The target is bacterial bS6, a protein of the small ribosomal subunit. Its site is a sheet face that mixes hydrophobic and charged side chains, bordered by a loop and a helical stretch.

Target sequence: MRHYETTFILRPNLGEDQFTEIIDRTTAIINGDEGSIICLDRWGIKRLAYEINKEVQGYYVYLNYAAPGKTVDEIERIFRIDDRVLRYLTVKLGDSMNAAAIEAEKQRIAEKAAAREKALSEDAENDEFDSEELEDEANQE

Starting nanobody sequence: QLQLVESGGGLVQAGGSMRLSCAASRNIFGVSMGWHRQAPGKQRELVAKIHTYRDEYADSVKGRFTISRDNTKNTVYLQMNSLKVEDTAVYYCAAYDGFDKKSYWGQGTQVTVSS

Every structure and binding outcome here comes from computation, and none from measurement. Numbering is sequential along each chain rather than following an antibody scheme. Target residues are labelled as such; all others belong to the nanobody, whose binding loops are CDR1, CDR2 and CDR3. Each design is made from, and compared with, the best so far, called the parent.

## Design 1: positions 55 and 100

The mutations are D to W at position 55 and D to E at position 100. In CDR2, D55 forms a salt bridge with target K112; in CDR3, D100 grazes target R87. Predicted affinity decreases. No reliable binding arrangement emerges, so the loss of D55's charge pairing is only a plausible cause.

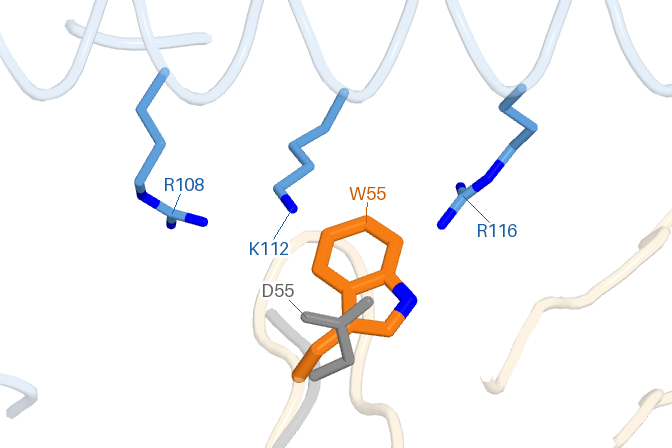
D to W at position 55, old side chain gray and new orange, with target R108, K112 and R116 in blue. In every panel, a dashed line is a polar contact in that particular model; the text follows the consensus of the predictions, so the two can differ.

## Design 2: positions 51 and 54

CDR2 receives H to R at position 51 and R to E at position 54. H51 hydrogen-bonds to target E5, while R54 pairs with that glutamate, touches target L93 and sits near the like-charged target R108. Computed binding is essentially unchanged, and the parent stays. R51 takes over the salt bridge and touches target V91. E54 pairs with target R108 but approaches target E105, perhaps trading one repulsion for another.

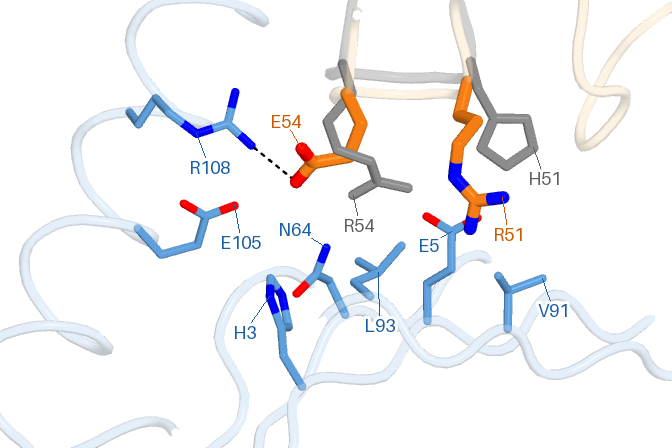
H to R at position 51 and R to E at position 54, with target E5, E105 and R108.

## Design 3: positions 29 and 99

This design combines F to L at position 29 in CDR1 with F to W at position 99 in CDR3. F29 rests against target W43 and K46; F99 covers target T7, I9, R87, Y88 and L89. The modelled interface improves, and both mutations are kept. The nanobody shifts, and L29 additionally reaches target Y60. W99 covers the same patch but loses a backbone hydrogen bond to target R87. Either leucine's fit or tryptophan's broader ring could be responsible.

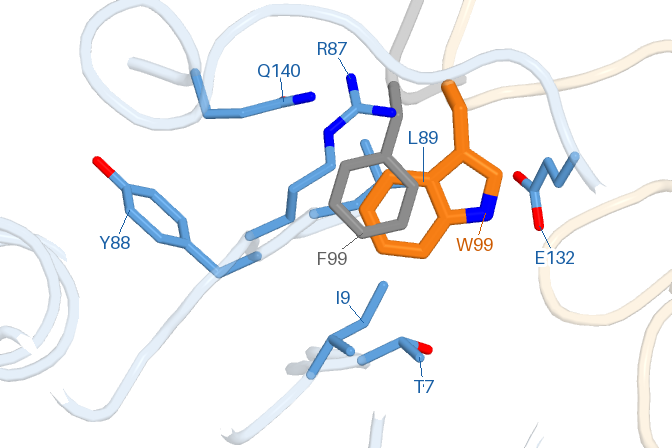
F to W at position 99, with target T7, I9, R87, Y88 and L89.

## Design 4: positions 51 and 99

Here H to R at position 51 accompanies W to A at position 99. H51 bonds to target E5, and W99 lies on the patch around target I9. Predicted affinity decreases sharply, leaving no dependable model of the complex. Removing the large ring is the likelier cause, since R51 is tolerated in design 2, albeit beside E54.

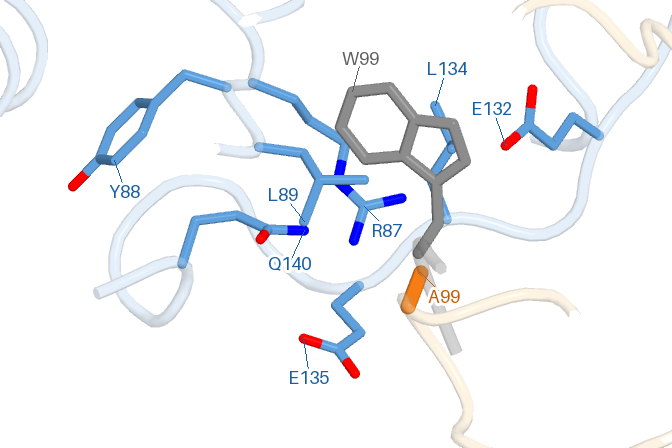
W to A at position 99, overlaid on the parent's pose, with target R87, Y88 and L89.

## Design 5: positions 52 and 98

The changes are T to L at position 52 and G to S at position 98. In CDR2, T52 sits against target W43 and Y62; in CDR3, G98 brushes target L89. Computed binding goes down steeply. The nanobody's placement becomes uncertain; leucine may be too long for the space beside those aromatic rings.

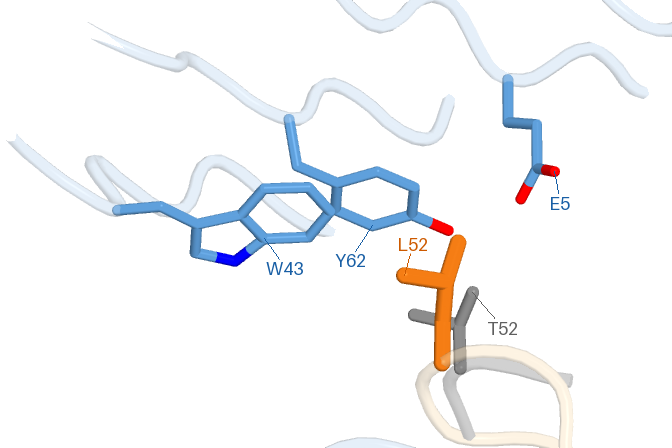
T to L at position 52, with target E5, W43 and Y62.

## Design 6: positions 52 and 97

T to L at position 52, beside target W43 and Y62, now comes with D to K at position 97, a CDR3 residue lacking consistent target contact. The result is a much poorer predicted binder, again without a trustworthy pose. The shared leucine is the natural suspect, although neither design isolates it.

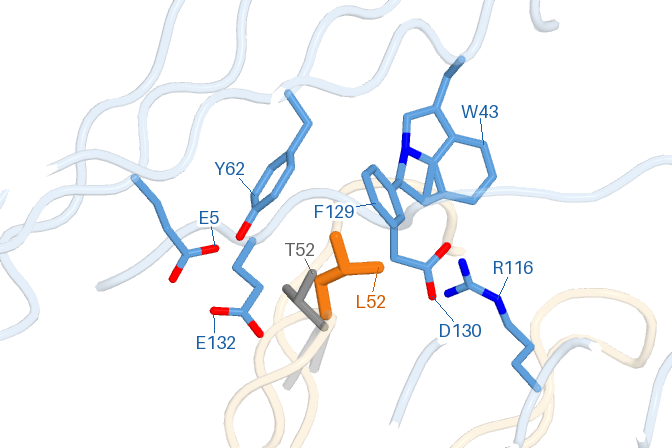
T to L at position 52, with target W43, Y62 and R116.

## Design 7: positions 53 and 54

CDR2 takes Y to D at position 53 and R to I at position 54. Y53 hydrogen-bonds to target D41 and nestles among target C39, Y62, I109, K112, A113 and R116; R54 touches target L93. The pair is expected to hurt. In a shifted pose, D53 pairs with target R108 but nears the like-charged target E105, and I54 makes only glancing contacts. L29 loses target K46, and T52 loses target W43. A salt bridge apparently cannot replace the ring's packing.

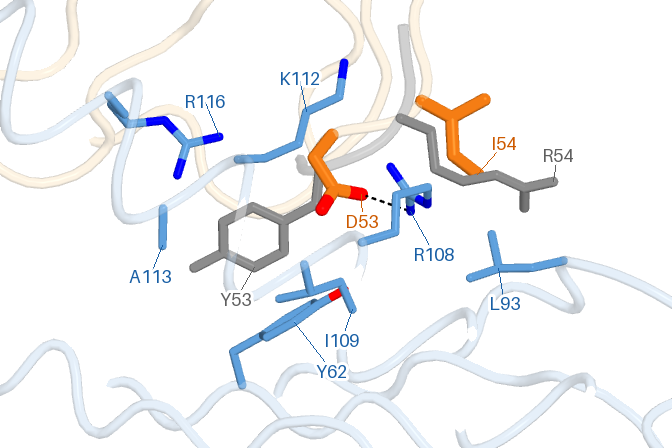
Y to D at position 53 and R to I at position 54, with target Y62, L93 and R108.

## Design 8: positions 29 and 98

The mutations are L to I at position 29 and G to L at position 98. L29 contacts target W43, K46 and Y60, whereas G98 hardly reaches target L89. Predicted affinity increases, making this the parent. I29 keeps the same partners, and L98 packs against target L89, plausibly burying more hydrophobic surface. The pose also adjusts: T52 gives up target W43 and hydrogen-bonds to target E5, while Y53 leaves target C39. Neither mutation can be credited alone.

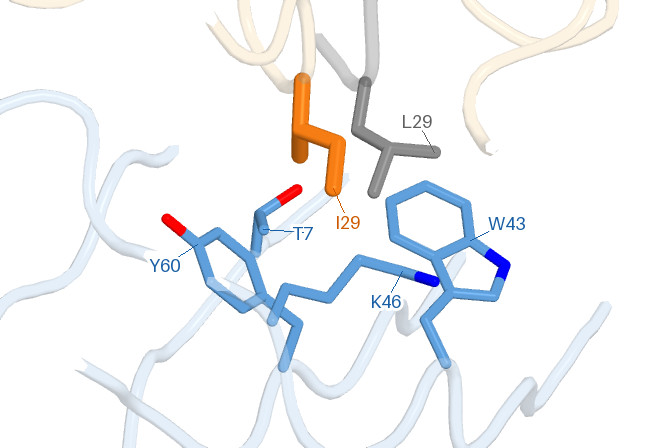
L to I at position 29, with target W43, K46 and Y60.

## Design 9: positions 27 and 98

N to I at position 27 is paired with L to K at position 98. In CDR1, N27 hydrogen-bonds to target Y60 and the backbone of target R47; L98 leans on target L89. Computed binding goes down markedly, and no convincing complex is predicted. Both changes could contribute: isoleucine's side chain cannot hydrogen-bond, and lysine brings charge to a hydrophobic contact.

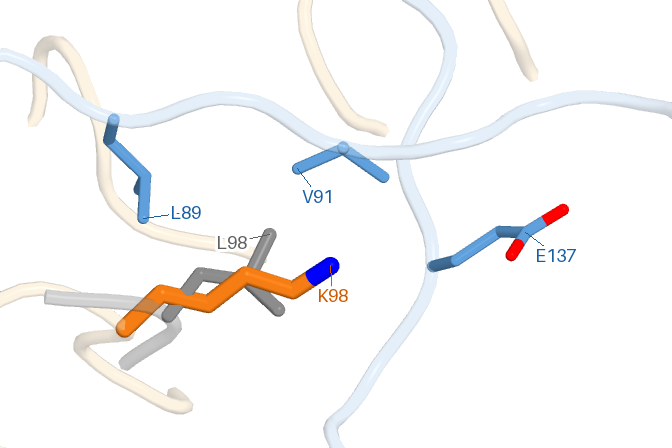
L to K at position 98, with target L89 and V91.

## Design 10: positions 53 and 99

This design carries Y to K at position 53 and W to Y at position 99. Y53 links target D41 and Y62 with the target helix, and W99 covers target I9 and R87 through L89. Predicted affinity decreases greatly. The new contacts cannot be assigned, but removing one ring and shrinking another probably costs packing.

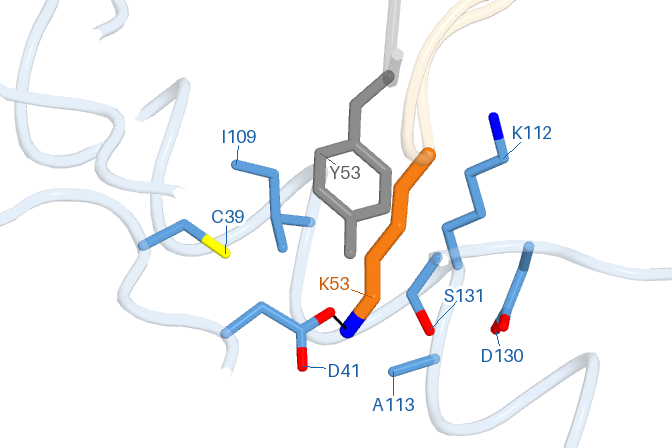
Y to K at position 53, with target D41, I109 and K112.

## Design 11: positions 30 and 51

G to L at position 30 joins H to R at position 51. G30, in CDR1, skims target L89, and H51 bonds to target E5. The modelled interface deteriorates severely. L30 meets target T7 and R51 forms a salt bridge with target E5, but in a different binding arrangement. These contacts do not explain the decline; added bulk may disrupt the parent's fit.

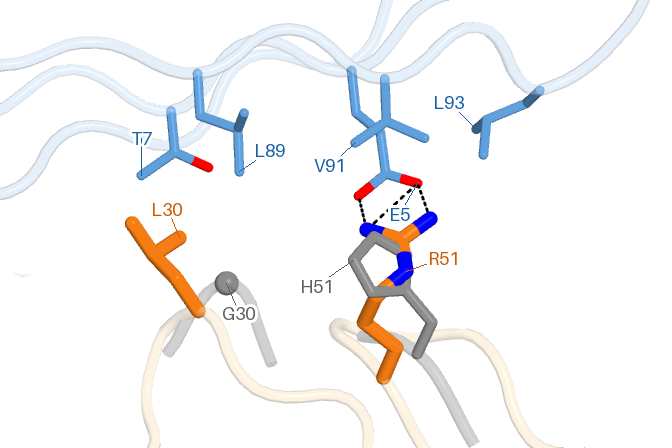
G to L at position 30 and H to R at position 51, with target E5, T7 and L89.

## Design 12: positions 29 and 32

CDR1 receives I to G at position 29 and S to A at position 32. I29 lies against target W43, K46 and Y60, while S32 has no regular target partner. This is a far poorer predicted binder, with no settled placement. Glycine probably sacrifices the packing and loosens the loop.

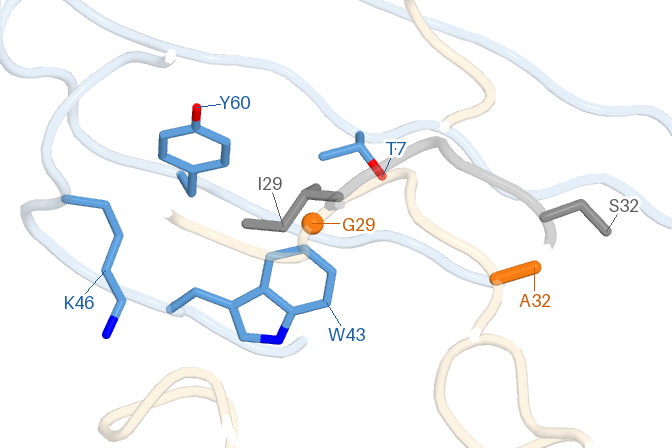
I to G at position 29 and S to A at position 32, with target W43, K46 and Y60.

## Design 13: positions 54 and 99

The changes are R to S at position 54 and W to F at position 99. R54 touches target L93 near target R108; W99 occupies the patch around target I9. Computed binding goes down sharply, and the pose is unreliable. Both smaller side chains may lose packing, but the starting design accommodates F99, so serine or the combination may matter more.

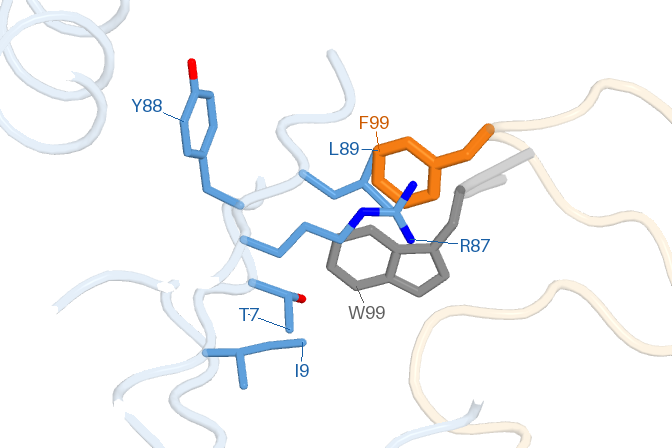
W to F at position 99, overlaid on the parent's pose, with target I9, Y88 and L89.

## Design 14: positions 52 and 53

Here T to S at position 52 accompanies Y to Q at position 53. T52 contacts target E5, Y62 and R116, while Y53 spans the target's sheet and helix. Predicted affinity decreases. After a shift, S52 retains target E5 and Y62 but loses the backbone hydrogen bond to target R116. Q53 keeps only target R108 and I109, suggesting again that tyrosine's ring and its bond to target D41 matter.

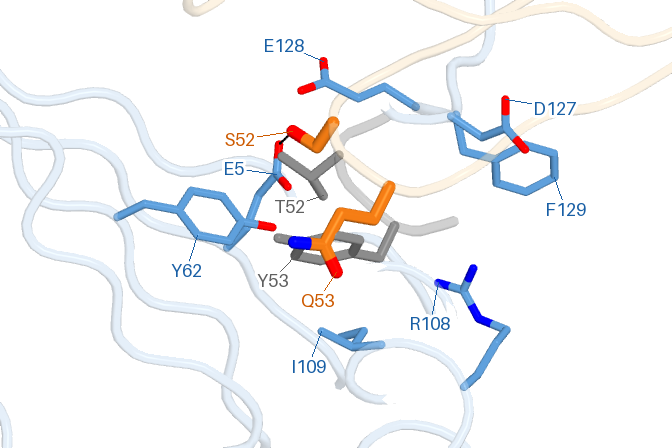
T to S at position 52 and Y to Q at position 53, with target E5, Y62 and I109.

## Design 15: positions 52 and 54

The mutations are T to V at position 52 and R to I at position 54. T52 hydrogen-bonds to target E5 and touches target Y62; R54 rests on target L93, close to target R108. Computed binding goes up, and both are kept. In a shifted pose, V52 loses the bond to target E5 but contacts both target W43 and Y62. I54 still meets target L93, without the charge repulsion. Better hydrophobic fit, relief of repulsion or both may explain the gain.

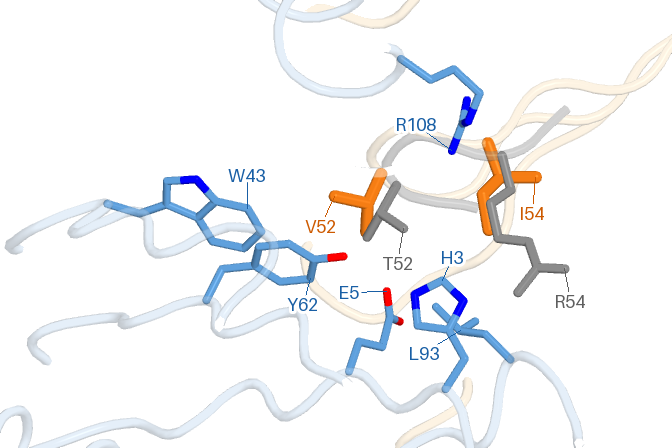
T to V at position 52 and R to I at position 54, with target W43, Y62, L93 and R108.

## What the predictions favor

Design 15 is the best overall and a far better predicted binder than the start, from which it differs by I29, V52, I54, L98 and W99.

Final sequence: QLQLVESGGGLVQAGGSMRLSCAASRNIIGVSMGWHRQAPGKQRELVAKIHVYIDEYADSVKGRFTISRDNTKNTVYLQMNSLKVEDTAVYYCAAYDLWDKKSYWGQGTQVTVSS

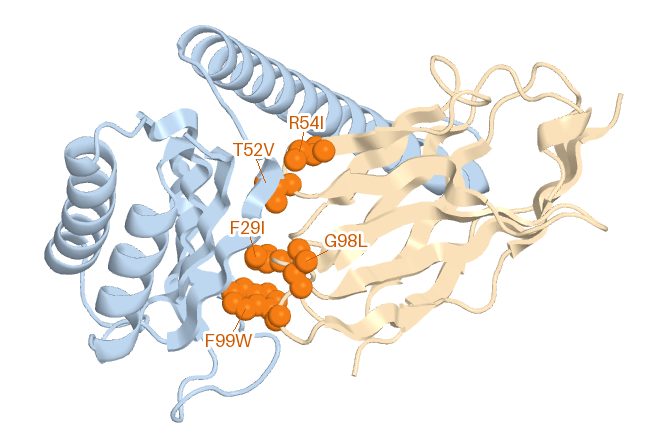
The final complex, target pale blue and nanobody pale orange, with side chains that differ from the start as orange spheres.

Because mutations come in pairs, individual preferences remain inferences. The predictions favor hydrophobic coverage of the sheet: a large aromatic at 99 over target I9 and R87 through L89, leucine at 98 against target L89, and branched aliphatic residues at 29, beside target W43 and Y60, and at 54, beside target L93. Position 52 suits compact valine against target W43 and Y62.

Polar anchors surround this packing. Y53 joins target D41 to the target helix, N27 bonds to the backbone of target R47, H51 to target E5, and D55 pairs with target K112.

The predictions argue against losing the rings at 53 or 99, stripping the side chain from 29, placing leucine at 30 or 52, or putting positive charge at 98. A new salt bridge is not expected to help if it costs the fit.